# Designing a nanobody against a DUF1801 protein

Our target is a bacterial DUF1801 domain-containing protein: METFLVKLSEEEKDIINTMRKIILETDLKVKERVGDIMSSKNCFLYEEDGVFKYGLAKTKNHFTFHSMVMYANPPVHKFIVENSKSLKIQKGCINFNTSNEFPLELFKEFLTISAKTDFTPVINHYKTKK

Our starting nanobody, numbered sequentially along its chain: QVQLQESGGGLVQAGGSLRLSCAASGSSLDGYDVGWYRQAPGKLRELVAAIDFFGLTKYADSVKGRFTISRDNAKNTVYLQMNSLKAEDTAVYYCNAENPWDPDEGDYWGQGTQVTVSS

The predicted pose of the binder on its target:
């Protein structure tokens, strides 16, 4: 199954692939797979113990980074809001166009903080729910 | 597209109780943060209670200990139990749903339900 990468420019592919690498190198507890995030098809999903943690998706006009860590942890959300100049941020997601909006150094710092954040409460929520 | 319909408002004596319901249609509320807001004549709309995706709740100071928000995702409904009502609780109460996973999706609001607390 194709991912959204096949439709991207070489610069955009490089940026997204670098973000994928940062996620996997920074958060050693996640596993990448291809799947759907809500209405976004063929995205990159990152799961800890089978529970959704992060996602990289593309909408028609923007890229989206999804974070259950940010959603569940207000200090993580506050960090990215306060250090962003152009990101469009909701409680659980960050929309961006290409590299100019989401500097990779900021993304790496955000992932470093996210990987250090205890994800067990989210895991327990989903394990006890079903 | 989410459509929200409030119900359960009405006239009640001070010290009494009401339960408001916010029923959603069109889409599941399972991914949404839901809040109850109120607006009294001549005042700004204010948050009363919110319940997030995980069921974590927060309340305005003026209603803590008296109001309880809850969600039943199987019924696609959010409730506001209002106890020990006071005259200052008189307002139109609105249900709001927000998608925390999409900054481009706007909020959804119901049309409101009147709560009137008489002495």
């Amino acid at each position: 199954m194709e991912t959204f990468l096949v439709k991207l420019s070489e610069e955009e592919k490089d940026i997204i692939n670098t973000m994928r690498k940062i996620i996997l190198e920074t958060d050693l507890k996640v596993k990448e797979r291809v799947g759907d995030i809500m209405s976004s098809k063929n995205c990159f999903l990152y799961e800890e113990d089978g529970v959704f943690k992060y996602g990289l998706a593309k909408t028609k006009n923007h890229f989206t980074f999804h974070s259950m860590v940010m959603y569940a942890n207000p200090p993580v959300h506050k960090f990215i809001v306060e250090n962003s100049k152009s990101l469009k941020i909701q409680k659980g997601c960050i929309n961006f166009n290409t590299s100019n909006e989401f500097p990779l150094e900021l993304f790496k710092e955000f992932l470093t903080i996210s990987a250090k954040t205890d994800f067990t409460p989210v895991i327990n929520h989903y394990k006890t729910k079903k | 597209q989410v459509q929200l319909q409030e119900s359960g408002g009405g006239l009640v004596q001070a010290g009494g109780s009401l339960r408001l319901s916010c029923a959603a249609s069109g889409s599941s509320l399972d991914g949404y943060d839901v809040g109850w807001y109120r607006q009294a004549p001549g005042k700004l709309r204010e948050l009363v209670a919110a319940i997030d995706f995980f069921g974590l709740t927060k309340y305005a100071d003026s209603v803590k200990g008296r109001f309880t928000i809850s969600r039943d995702n199987a019924k696609n409904t959010v409730y506001l139990q209002m106890n020990s009502l006071k005259a200052e609780d008189t307002a139109v109460y609105y249900c709001n749903a927000e998608n925390p996973w999409d900054p481009d999706e706007g909020d959804y609001w119901g049309q409101g339900t009147q709560v009137t607390v008489s002495s």

Every structure and binding change we discuss is a computer prediction, not a measurement.

## 1. Asn99Leu

We begin in the binder's CDR3, where Asn99 grazes the target's Gln90. Engineered into our first baseline, the starting design, Asn99Leu greatly loosens predicted binding. No reliable pose emerges, so we drop it. With so little contact to lose, perhaps asparagine matters for loop shape.

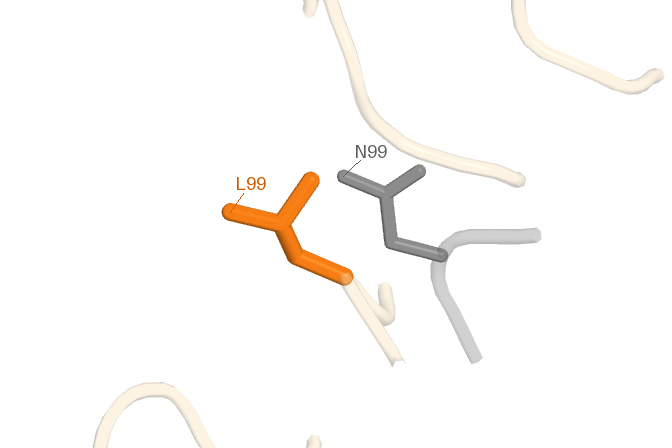
Asn99Leu, with the old side chain gray and the new orange; target residues, blue elsewhere, are too distant to draw. In every panel, a dashed line is a polar contact in that particular model; the text follows the consensus of the predictions, so the two can differ.

## 2. Phe53Ile + Glu98Asn

In CDR2, Phe53 lies against the target's Met68, Tyr71 and Tyr126; in CDR3, Glu98 hydrogen-bonds to the target's Gln90. With both changes, the modelled complex forms more readily, giving us a new baseline.

Ile53 retains Met68, Tyr71 and a backbone hydrogen bond to Tyr71, but loses Tyr126. Asn98 makes no lasting contact, and the binder's Pro100 and Pro103 shed some packing. These losses don't explain the gain, and neither change can claim it alone.

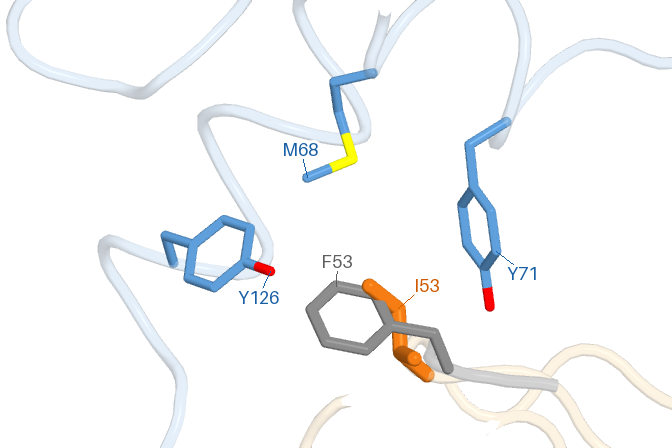
Phe53Ile beside the target's Met68, Tyr71 and Tyr126.

## 3. Phe54Tyr

CDR2's Phe54 nestles among the target's helical residues Met68, Tyr71, Ala72, Val122, His125 and Tyr126. The bottom line on Phe54Tyr: far poorer predicted binding, and we discard it. The model finds no convincing pose. This largely hydrophobic pocket may have neither room nor a partner for the added hydroxyl.

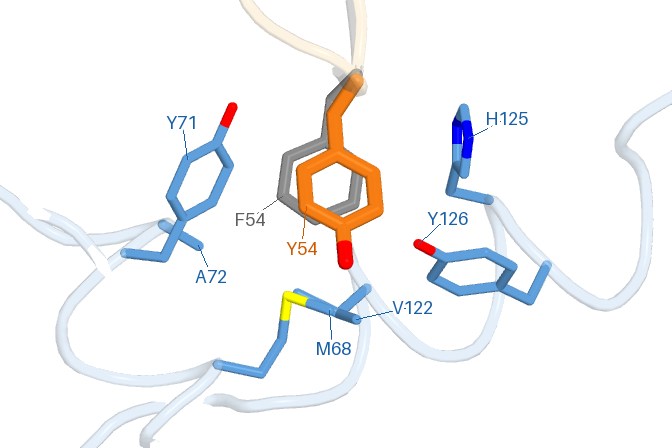
Phe54Tyr overlaid on the baseline pose, among the target's Met68, Tyr71, Ala72, Val122, His125 and Tyr126.

## 4. Asp33Gly + Pro103Ser

CDR1's Asp33 hydrogen-bonds to the target's Tyr71 and forms a salt bridge with its Lys91. CDR3's Pro103 rests on the target's Asn95. This pair is likely very detrimental to modelled binding, so the baseline stands. The pose becomes uncertain. I suspect the missing carboxylate, though serine could contribute.

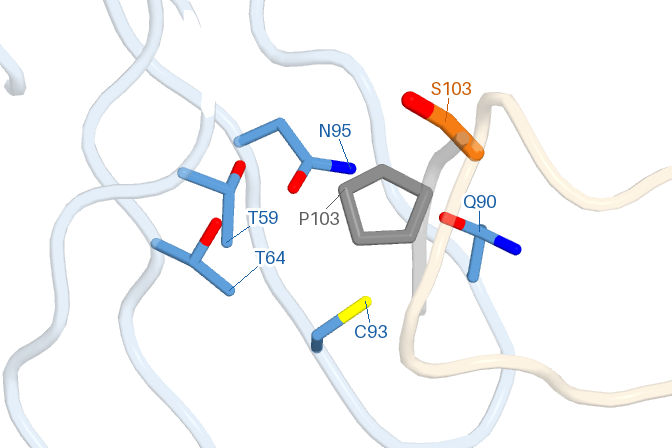
Pro103Ser overlaid on the baseline pose, near the target's Gln90, Cys93 and Asn95.

## 5. Phe54Leu

We return to Phe54, in the target's helical pocket. Benchmarked against the baseline, Phe54Leu ranks far higher for predicted binding, and we carry it forward. Leucine touches the same target residues as the ring did. Presumably this smaller, more flexible hydrophobic side chain fits more comfortably.

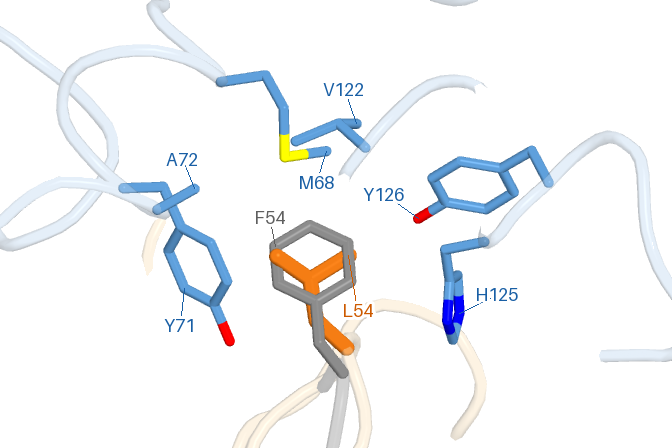
Phe54Leu among the target's Met68, Tyr71, Ala72, Val122, His125 and Tyr126.

## 6. Gly31Phe + Pro103Ala

CDR1's Gly31 brushes the target's Met38, while Pro103 now leans on the target's His62 and Asn95. Together, these changes tighten predicted binding and become our baseline.

Phe31 finds no stable partner, and Ala103 settles against the target's Gln90 instead. Removing proline may let CDR3 relax, but we cannot separate the two effects.

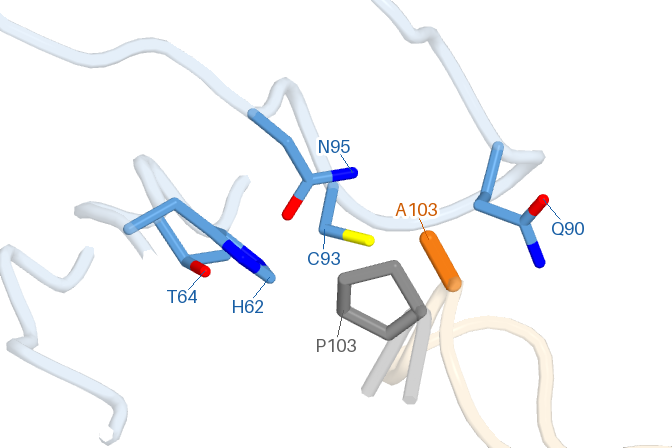
Pro103Ala near the target's His62, Gln90 and Asn95.

## 7. Leu56Ile + Asp107Pro

Neither Leu56 in CDR2 nor Asp107 in CDR3 consistently touches the target. After both changes, the modelled complex forms about as readily, and we keep the baseline. The replacements also stay clear of the interface, which probably explains the tolerance.

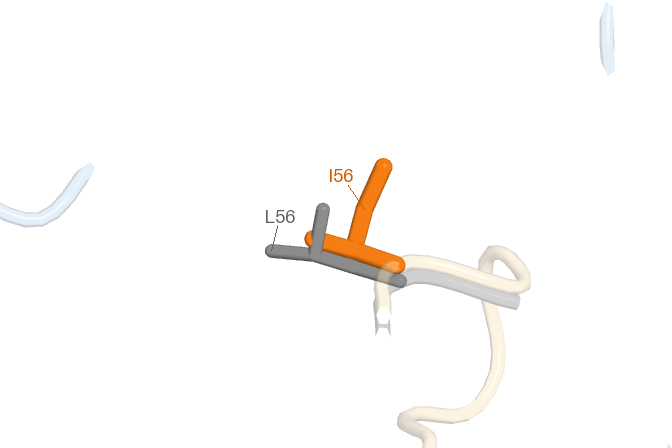
Leu56Ile, with no target residue near enough to draw.

## 8. Asn99Gly + Asp102Tyr

In CDR3, Asn99 skims the target's Met38 and Gln90, and Asp102 skims its Gln90 and Cys93. The verdict here is much poorer predicted binding, so we leave both behind.

Tyr102 hydrogen-bonds to the backbone of the target's Ile37 and packs against Ile37, Met38, Ser40, Thr64 and His66. But the pose shifts: the binder's Leu54 loses Val122, and its Ala103 loses Gln90. New contacts may come at the expense of the existing fit, and Gly99 may loosen the loop.

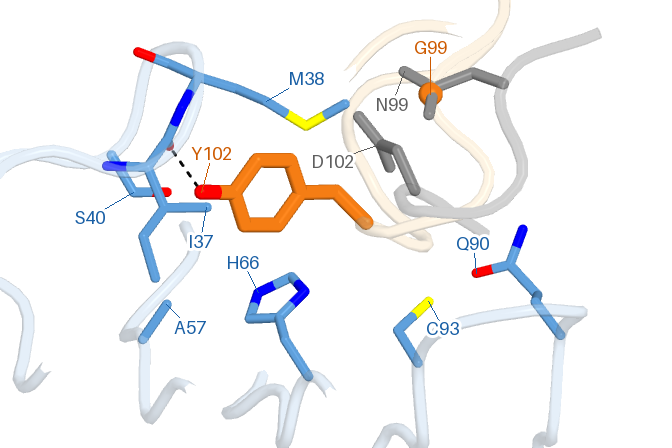
Asn99Gly + Asp102Tyr near the target's Ile37, Met38, His66 and Gln90.

## 9. Gly55Asp + Pro100Val

CDR2's Gly55 just reaches the target's His125. CDR3's Pro100 sits on the target's Tyr71 and shares a backbone hydrogen bond with its Gly92. The pair is likely detrimental to computed binding, and we pass on it.

Asp55 now packs against His125, while Val100 keeps proline's contacts and adds the target's Lys91. Contacts alone don't explain the decline; perhaps the loops prefer glycine's freedom or proline's rigidity.

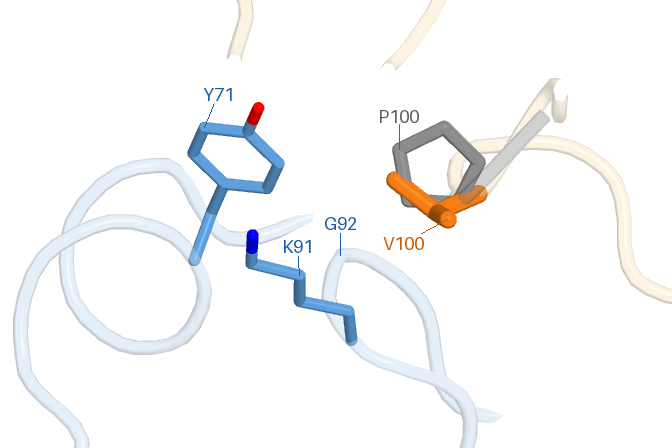
Pro100Val beside the target's Tyr71, Lys91 and Gly92.

## 10. Asp52Val + Leu54Val

CDR2's Asp52 touches the target's Tyr71 and salt-bridges its Lys91. Leu54 occupies the helical pocket, now with a backbone hydrogen bond to the target's His125. Against the baseline, this variant ranks far lower for predicted binding and is set aside. It has no dependable pose. Removing a charge and shortening the pocket residue could each be responsible.

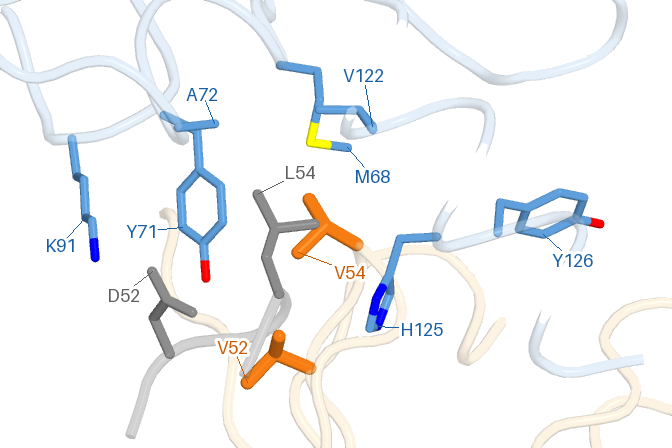
Asp52Val + Leu54Val near the target's Tyr71, Lys91, Val122 and His125.

## 11. Leu29Ile

CDR1's Leu29 has no regular partner on the target. Built into the baseline, Leu29Ile roughly preserves predicted binding, and we don't adopt it. Isoleucine likewise stays off the interface, so the swap probably matters little, although the binder's Asp104 gains a hydrogen bond to the target's His62.

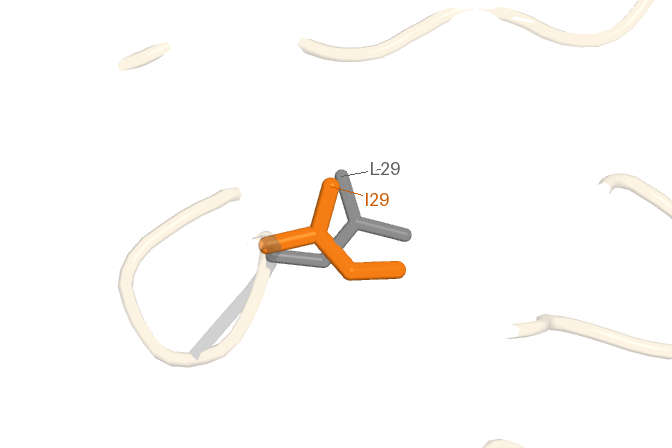
Leu29Ile, with no target residue within drawing range.

## 12. Asp30Pro + Asp33Ala

In CDR1, Asp30 lightly touches the target's Lys129, and Asp33 holds its Tyr71 and Lys91. Upon these changes, the modelled complex forms far less readily, so the baseline stays. No trustworthy pose appears, just as when we last replaced Asp33. That points toward its carboxylate, though Pro30 could also distort the loop.

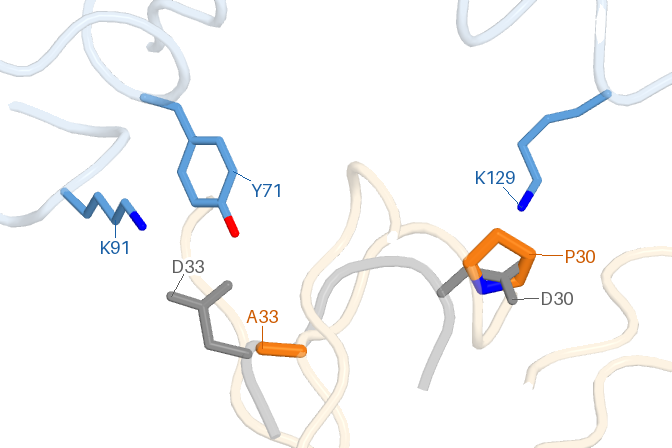
Asp30Pro + Asp33Ala near the target's Tyr71, Lys91 and Lys129.

## 13. Asp52Asn + Pro100Leu

The binder's Asp52 pairs with the target's Lys91, and its Pro100 meets the target's Tyr71 and Gly92. The bottom line: far poorer predicted binding, and we keep neither.

Asn52 still touches Tyr71 but loses the salt bridge. Leu100 retains proline's contacts and adds Lys91. Extra packing apparently cannot make up for losing the charge, the proline, or both.

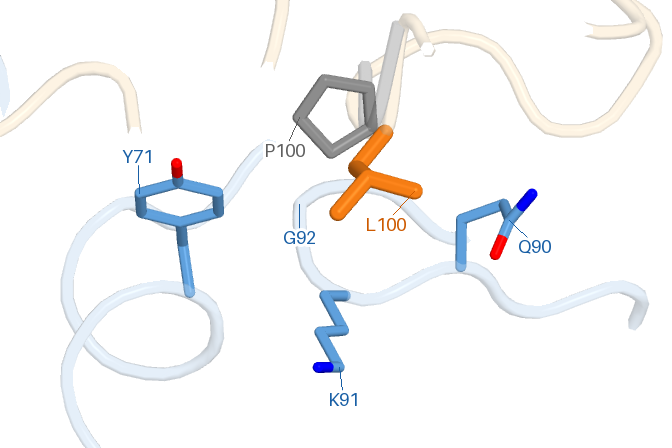
Pro100Leu beside the target's Tyr71, Gln90, Lys91 and Gly92.

## 14. Leu54Val + Asp104Asn

Leu54 fills the target's helical pocket, while CDR3's Asp104 grazes the target's His62. We can expect this pair to be strongly detrimental to binding, so it goes no further.

Val54 keeps the target's Val122, His125 and Tyr126 but loses Tyr71 and Ala72; Asn104 merely brushes its Lys88. Valine seems too short to span the pocket, though neutralizing Asp104 may also cost something.

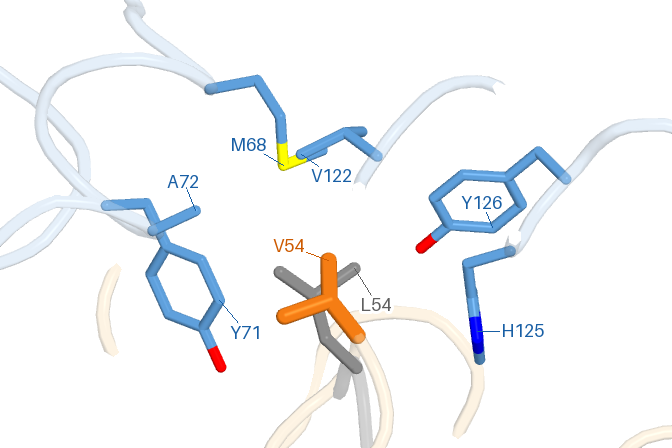
Leu54Val within the target's Met68, Tyr71, Ala72, Val122, His125 and Tyr126.

## 15. Pro100Leu + Asp104Thr

Both positions lie in CDR3, Pro100 against the target's Tyr71 and Gly92, and Asp104 just reaching its His62. Compared with the baseline, the variant ranks much lower for predicted binding, and we reject it.

Thr104 packs against His62, but Leu100 touches only the target's Lys91, losing Tyr71 and the Gly92 hydrogen bond. Proline may help hold this backbone in position.

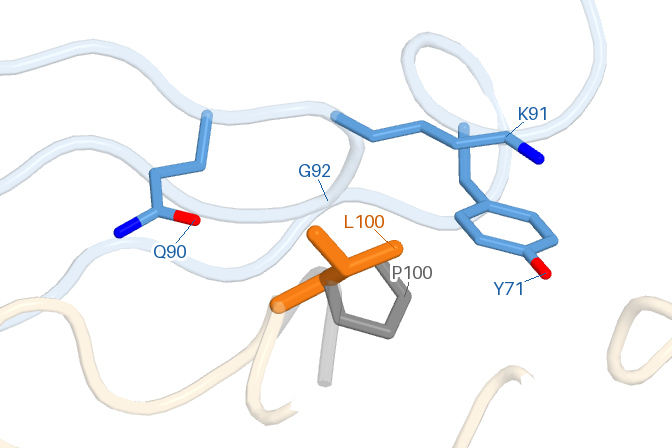
Pro100Leu near the target's Tyr71, Gln90, Lys91 and Gly92.

## 16. Asp52Asn + Leu54Arg

In CDR2, Asp52 supplies a salt bridge to the target's Lys91, and Leu54 occupies the pocket. Engineered in together, the changes sharply loosen predicted binding, leaving the baseline in place.

The bridge disappears, Arg54 loses the target's Tyr71, Ala72 and His125 hydrogen bond, and the binder's Ile53 leaves the target's Met68. The binder's Asp104 gains bonds to the target's His62 and Lys88, evidently not enough. Arginine's charge probably suits this hydrophobic site poorly.

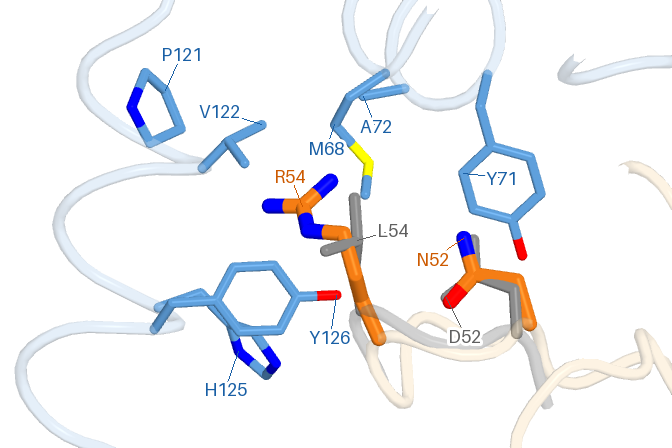
Asp52Asn + Leu54Arg near the target's Met68, Tyr71, Val122, His125 and Tyr126.

## What this target wants

Our best design comes from trial 6 and carries Gly31Phe + Phe53Ile + Phe54Leu + Glu98Asn + Pro103Ala. It is predicted to bind far better than the start, with a confidently modelled interface.

Its sequence: QVQLQESGGGLVQAGGSLRLSCAASGSSLDFYDVGWYRQAPGKLRELVAAIDILGLTKYADSVKGRFTISRDNAKNTVYLQMNSLKAEDTAVYYCNANNPWDADEGDYWGQGTQVTVSS

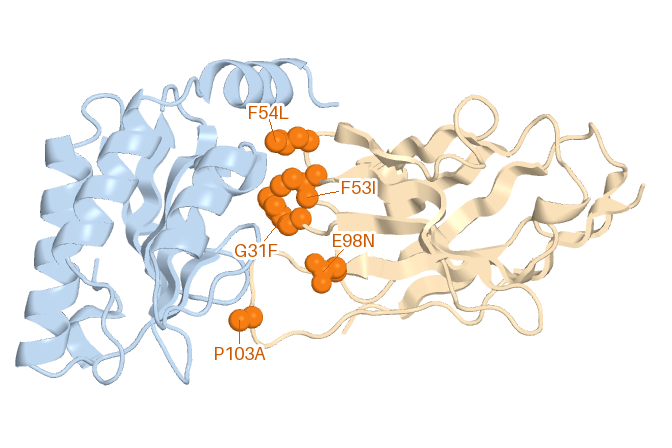
The final complex, target pale blue and binder pale orange, with changed side chains as orange spheres.

The predictions favor a binder that surrounds the target's Tyr71. They favor aspartates at binder positions 33 and 52, both touching that ring and pairing with the target's Lys91. Beside them sit hydrophobic Ile53 and, in the helical pocket, Leu54, our clearest single improvement.

In CDR3, they favor keeping Pro100, with its backbone bond to the target's Gly92, and accept a small alanine at 103. The binder's Trp101, never varied, spreads its ring across the target's Met38, His66, Ser67, Met68, Tyr71 and Gly92.

They argue against tyrosine at 54 and leucine at 99. More tentatively, since these changes came in pairs, they disfavor valine or arginine at 54, replacing Pro100, and removing either acid beside the target's Lys91. Above all, added contacts alone do not guarantee better predicted binding.